Student: The target is a DUF493 domain-containing protein from Bdellovibrionales: MRGSMLKDEELATLKKLLETQYQWPCRYLFKFIVPHNQVPKVKALFPGEDIQLKASRNGNYVGLTVNIHLESADVVIAIYQKASQIKGLISL

The starting binder is a nanobody, numbered sequentially: QVQLQESGGGLVQAGGSLRLSCAASGRTFDIFAMGWFRQAPGKEREFVATIVWKNGFLYYTDSVKGRFTISRDNAKNTVYLQMNSLKPDDTAVYYCAAKDEEEVAIFNEESFQYWGQGTQVTVSS

Predicted starting complex, target first:
Amino acid sequence: MRGSMLKDEELATLKKLLETQYQWPCRYLFKFIVPHNQVPKVKALFPGEDIQLKASRNGNYVGLTVNIHLESADVVIAIYQKASQIKGLISL
Amino acid sequence: QVQLQESGGGLVQAGGSLRLSCAASGRTFDIFAMGWFRQAPGKEREFVATIVWKNGFLYYTDSVKGRFTISRDNAKNTVYLQMNSLKPDDTAVYYCAAKDEEEVAIFNEESFQYWGQGTQVTVSS
């Protein structure tokens, strides 16, 4: 699962959550954890956005937080699908 | 601030199934992930599976993929671990664990702040 495409089951669960718990458009908070060397790939998903970075205790991993205004649940899902291709990425 | 209560462990033959449950109470709005670890005799506690609360994403250790399924019931603040096709190597104490957002870490023991008491799973050949 890690570093691979999201399964259909996970996407369906996510879409239901996003459509029932949010009113779109709205601000959405992404939180990712990646190996240090994958930070540029995550930044590329959010051109022009402020990204808060927090290193792990040992520095091998970086937490990234992005608060971004998005038009729909489908845009959130598209971002998660692109993010899932990044090796070692965890979405929180 | 979060209390975890496990149930569902026991003795089962190889090839069999068990379903573990973990109910969370207290300040459950702080939870970002809940899941399961296990500790086999003479071994360190290892990650098994987690579900991220906000987005529903599932993460598994490689040895259980395709056999174990983690799920949740939001109304009951409960996670489940459905364990199918059990092998003797799955014998362990299984611990429910919960993670808040205060630490940047992968899904390892140190990144989880709240723990259940553990439930024994024994798989006989």

How does it sit?

Tutor: Every structure and binding effect here is computed, not measured. In CDR2, Phe57 lies against target Leu6, Leu14, Tyr80 and Ser91, while Lys54 and Tyr59 hydrogen-bond to the target's backbone. CDR3 covers target strand residues, including Ile33 and Tyr61, and reaches the terminal loop at Ile90 and Leu92.

Student: The first round is Phe32Tyr + Val104Glu. Phe32, in CDR1, has no steady contact; Val104 rests on target Ile33, Lys54 and their neighbours. These mutations would impair recognition. True?

Tutor: Not true; predicted recognition improves, making this the working design. Tyr32 grazes target Lys31, and Glu104 meets target Ser56. An acid may suit the basic residues nearby, though neither mutation is tested alone.

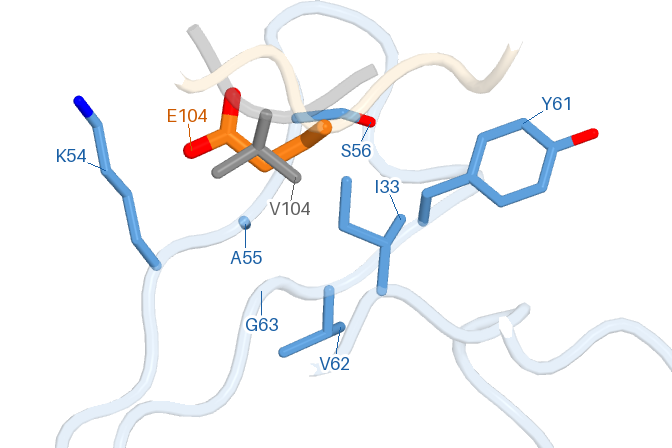
Val104Glu near target Ile33, Lys54 and Ser56, with the old side chain gray, the new orange and target residues blue. Each close-up shows one of several predicted models, with close polar atoms joined by dashes; the discussion ignores those that don't recur across predictions.

Student: Lys54Leu + Tyr59Leu + Ile106Phe? Binder Lys54 bonds to target Leu29's backbone, Tyr59 to Ser91's, and Ile106 touches target Tyr61. Upgrade or downgrade?

Tutor: A large predicted downgrade, with no reliable pose. Leucine side chains cannot make those hydrogen bonds, which may be why.

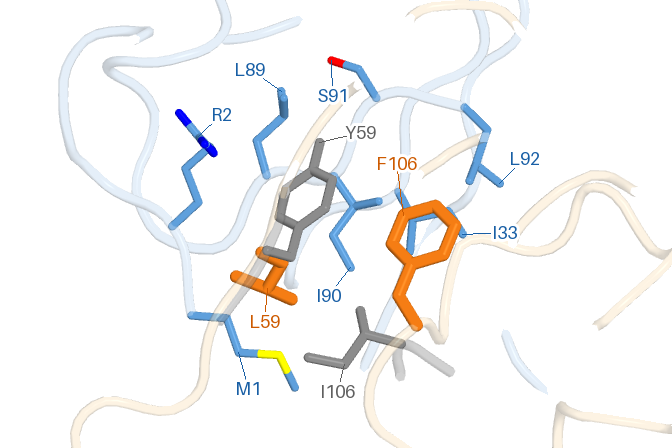
Tyr59Leu + Ile106Phe laid onto the earlier pose, near target Arg2, Ile90 and Ser91.

Student: Glu102 forms a salt bridge with target Lys31, and Glu104 touches target Ser56. Does Glu102Ile + Glu104Thr weaken the interaction?

Tutor: Yes, the modelled interaction weakens. Ile102 still meets Lys31, without the charge pairing, and Thr104 only brushes target Ile33. This basic patch probably prefers acids.

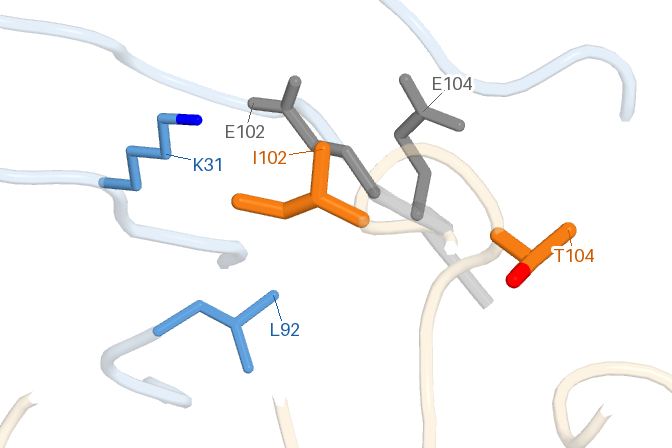
Glu102Ile + Glu104Thr near target Lys31 and Leu92, with the old binder laid onto the new pose.

Student: Leu58Pro + Glu102Asp + Ala105Glu? Leu58 contacts target Arg2 and Glu10, Glu102 pairs with Lys31, and Ala105 has no stable partner. Tighter or looser than the working design?

Tutor: Much tighter, by prediction, so all three stay. Pro58 rests on Glu10, Asp102 keeps the salt bridge, Glu105 meets target Tyr61, and Glu101 now pairs with target Arg57. Proline may stiffen CDR2, but the credit is shared.

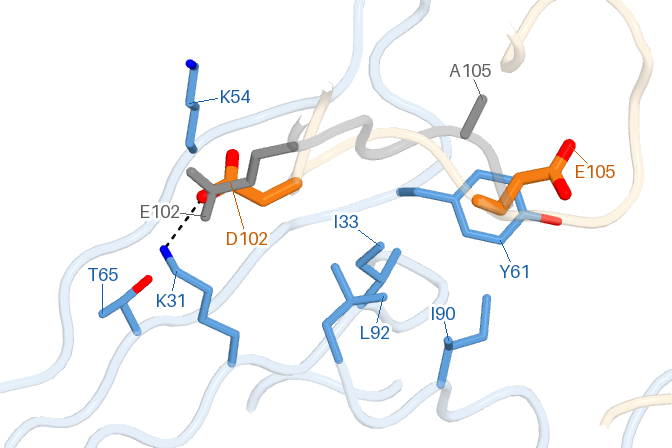
Glu102Asp + Ala105Glu near target Lys31, Lys54 and Tyr61.

Student: Phe57 sits among target Leu6, Leu14, Tyr80 and Ser91, and Ile106 on Ile90. Phe57Tyr + Ile106Val would impair recognition. True?

Tutor: True, predicted recognition suffers. Tyr57 bonds to target Gln81 but leaves Leu14 and Ser91, while Val106 touches Ile90 and Leu92. The binder shifts, losing Glu101's salt bridge, perhaps because the hydroxyl draws the ring from its hydrophobic seat.

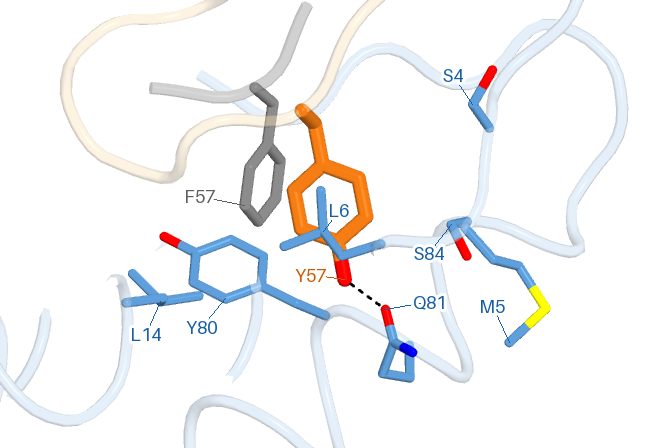
Phe57Tyr among target Leu6, Leu14, Tyr80 and Gln81.

Student: Glu103Tyr + Glu105Phe + Phe107Tyr? Glu103 pairs with target Lys54, Glu105 touches Tyr61, and Phe107 touches Ile90. Upgrade or downgrade?

Tutor: A steep computed downgrade. All three rings find contacts, and Tyr107 bonds to target Arg2's backbone, but the Lys54 salt bridge disappears. Extra packing apparently cannot replace the acids.

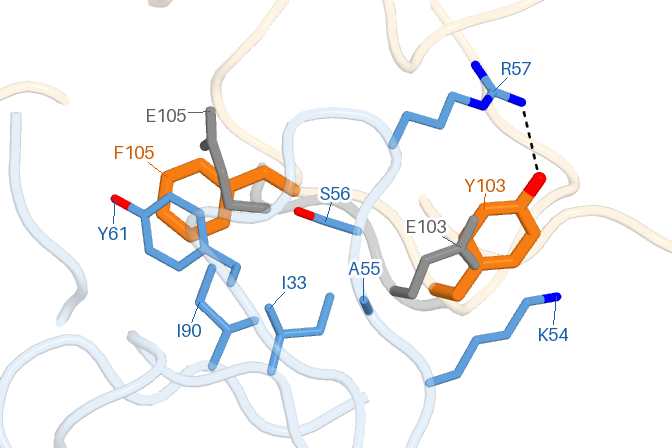
Glu103Tyr + Glu105Phe near target Lys54, Tyr61 and Ile90.

Student: Tyr59 lies on target Ile90 and bonds to Ser91's backbone. Does Tyr59Ser weaken the interaction?

Tutor: Yes, severely in the prediction, and no dependable pose emerges. Serine keeps a hydroxyl but lacks the ring and its reach, so Tyr59 looks like an anchor.

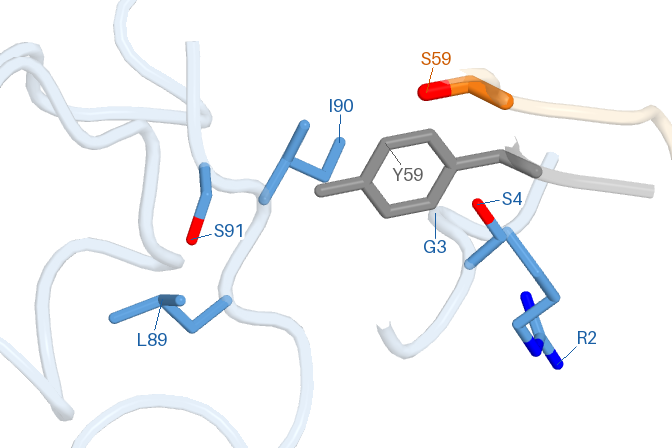
Tyr59Ser beside target Ile90 and Ser91.

Student: Phe107Tyr alone, where Phe107 touches target Ile90: tighter or looser?

Tutor: Predicted tighter, and it joins the working design. Tyr107 keeps the same contact, so the contacts don't explain the gain. This suggests the earlier triple mutant suffered from its changes at 103 and 105.

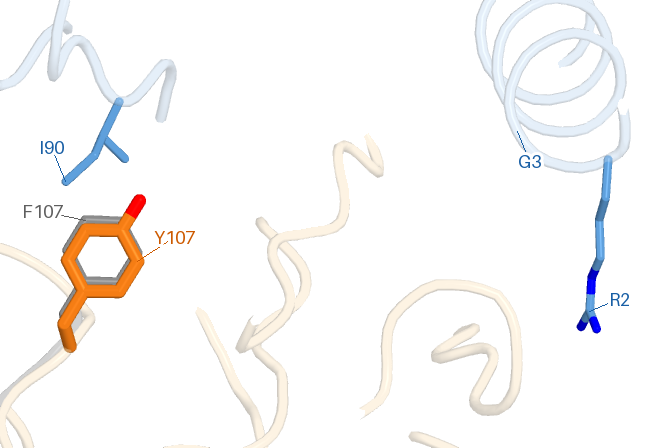
Phe107Tyr near target Arg2 and Ile90.

Student: Binder Lys54 contacts target Tyr28 and Leu29; Glu101 pairs with target Arg57, and Glu103 with target Lys54. Lys54Glu + Glu101Asp + Glu103Val would impair recognition. True?

Tutor: True; predicted recognition falls sharply, leaving no trustworthy pose. Glutamate cannot donate lysine's hydrogen bond and valine cannot form a salt bridge, so either might be responsible.

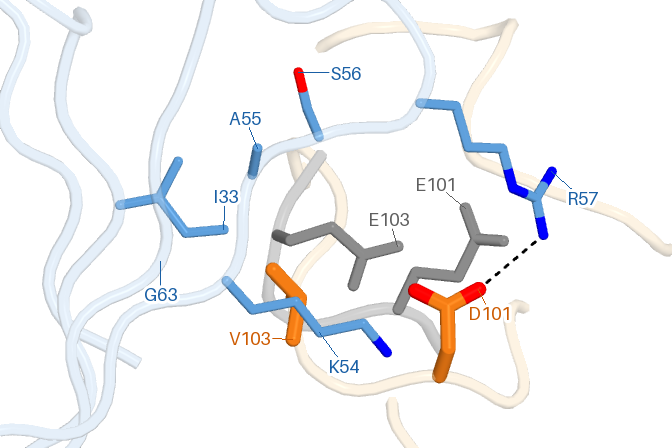
Glu101Asp + Glu103Val near target Lys54, Ser56 and Arg57.

Student: Pro58Phe + Glu101Tyr + Asp102Asn? Pro58 touches target Glu10, and the acids pair with target Arg57 and Lys31. Upgrade or downgrade?

Tutor: A predicted downgrade. The pose moves, and Phe58 spreads over target Lys7, Glu9 and Glu10. Tyr101 leans on Arg57 and Asn102 skims Lys31. Glu103 takes over pairing with Lys31, but that seemingly doesn't offset two lost charges.

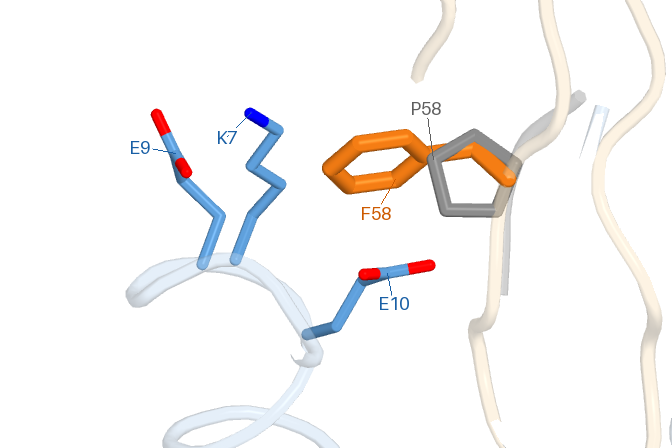
Pro58Phe beside target Lys7, Glu9 and Glu10.

Student: Tyr32 now rests on target Lys31 and Leu92. Glu104 has a salt bridge and a backbone hydrogen bond with target Arg57, which Ser111 grazes. Does Tyr32Trp + Glu104Leu + Ser111Arg weaken the interaction?

Tutor: Yes, greatly, as modelled. The binder shifts, Trp32 and Leu104 make only glancing contact, and Glu101 also loses Arg57. Arg111 sits against that arginine, so repulsion probably replaces attraction.

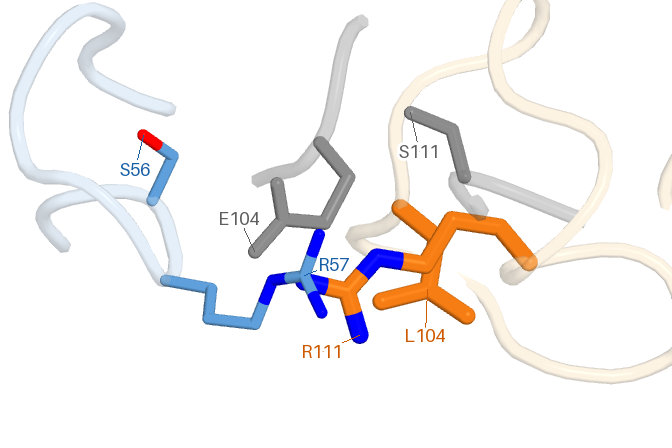
Glu104Leu + Ser111Arg near target Ser56 and Arg57.

Student: Tyr59Ile + Glu101Tyr + Glu104Met? Tyr59 holds target Ile90 and Ser91, and both glutamates pair with target Arg57. Tighter or looser?

Tutor: Far looser by prediction, without a credible pose. Isoleucine cannot supply Tyr59's hydrogen bond, and Arg57 loses both acidic partners; both probably matter.

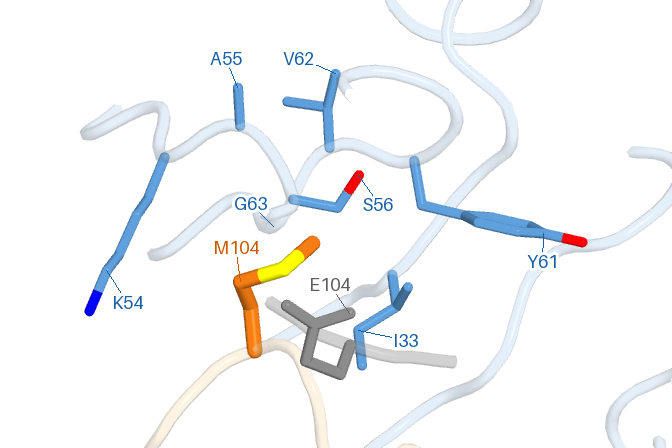
Glu104Met near target Ile33, Lys54 and Ser56.

Student: Trp53, Gly56 and Phe112 have no lasting target contacts. Trp53Arg + Gly56Leu + Phe112Tyr would impair recognition. True?

Tutor: Not true; predicted recognition improves, and these are carried forward. Leu56 reaches target Leu17, and Asn55 moves from target Leu14 to Tyr80. Arg53 and Tyr112 still lack steady contacts. Added hydrophobic packing against the helix is a plausible cause, though untested alone.

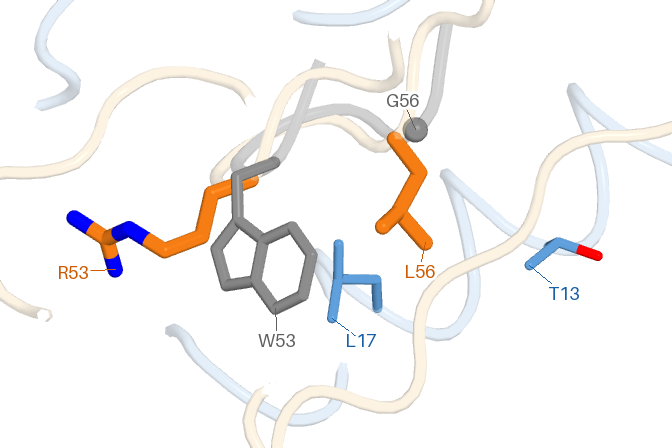
Trp53Arg + Gly56Leu, with target Thr13 and Leu17.

Student: Val52Thr + Glu104Asn + Ile106Leu? Val52 touches target Ser91 and Leu92, Glu104 holds Arg57, and Ile106 touches Ile90. Upgrade or downgrade?

Tutor: A major predicted downgrade, with no convincing pose. The changes look modest, but losing a charge while disturbing two hydrophobic contacts may be too much.

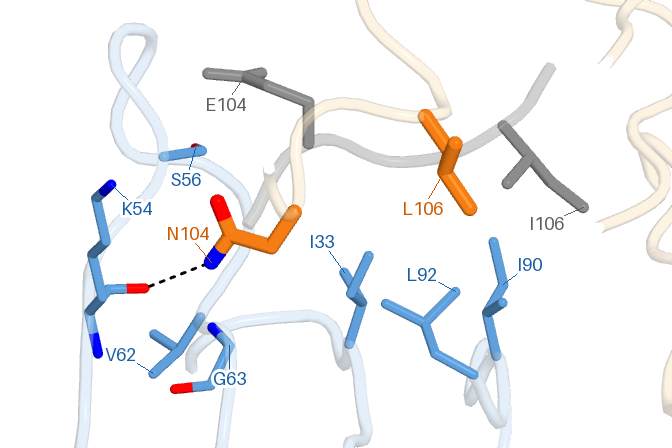
Glu104Asn + Ile106Leu near target Ser56, Ile90 and Leu92.

Student: Glu103 pairs with target Lys54, Ile106 lies on Ile90, and Ser111 brushes Arg57. Does Glu103Val + Ile106Gly + Ser111Asn weaken the interaction?

Tutor: Yes, the computed interaction weakens drastically, and the pose is uncertain. Valine forfeits the salt bridge and glycine the side-chain packing, both likely costs.

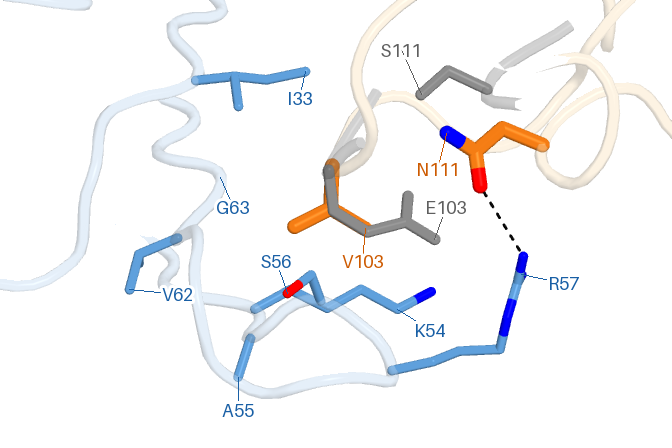
Glu103Val + Ser111Asn near target Lys54, Ser56 and Arg57.

Student: Glu105Gly + Ser111Thr? Glu105 rests on target Tyr61, and Ser111 just reaches Arg57. Tighter or looser?

Tutor: Predicted much looser. Neither new residue keeps a steady contact, and Glu101 loses its salt bridge to Arg57. Glycine may make CDR3 too flexible to hold its acids in place.

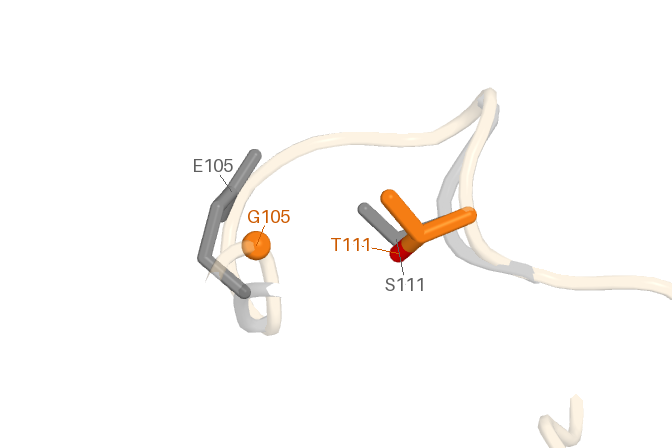
Glu105Gly + Ser111Thr, with the old binder laid onto the new pose and no target residue close enough to draw.

Student: Which design is best overall?

Tutor: The one combining Phe32Tyr + Val104Glu, Leu58Pro + Glu102Asp + Ala105Glu, Phe107Tyr, and Trp53Arg + Gly56Leu + Phe112Tyr. It has a confidently modelled interface and is predicted to bind far better than the start: QVQLQESGGGLVQAGGSLRLSCAASGRTFDIYAMGWFRQAPGKEREFVATIVRKNLFPYYTDSVKGRFTISRDNAKNTVYLQMNSLKPDDTAVYYCAAKDEDEEEIYNEESYQYWGQGTQVTVSS

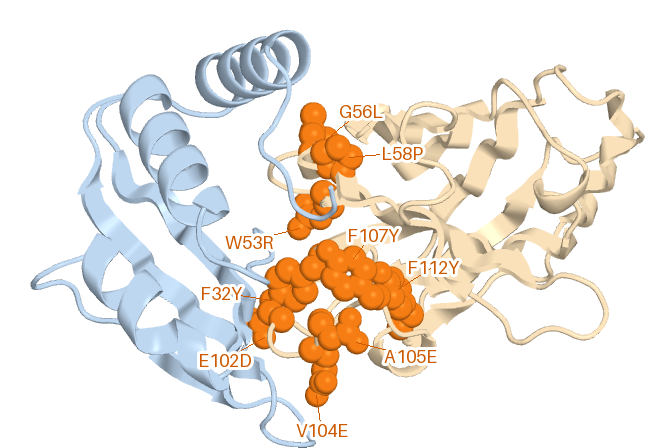
The final complex, with the target pale blue, the binder pale orange and side chains differing from the start as orange spheres.

Student: What does this target want from a binder?

Tutor: The predictions favor an acidic CDR3: Glu101 and Glu104 for target Arg57, Asp102 for target Lys31, Glu103 for target Lys54, and Glu105 against target Tyr61. They favor backbone hydrogen bonds from binder Tyr59 and Lys54, and hydrophobic side chains at 52, 56, 57 and 106 against the target's helices and terminal loop, with proline at 58 and tyrosine at 32 and 107.

They disfavor shrinking Tyr59, neutralizing the acids, placing glycine at 105 or 106, and putting positive charge beside target Arg57. Only Tyr59Ser and Phe107Tyr appear alone, so the other preferences are inferred from combinations.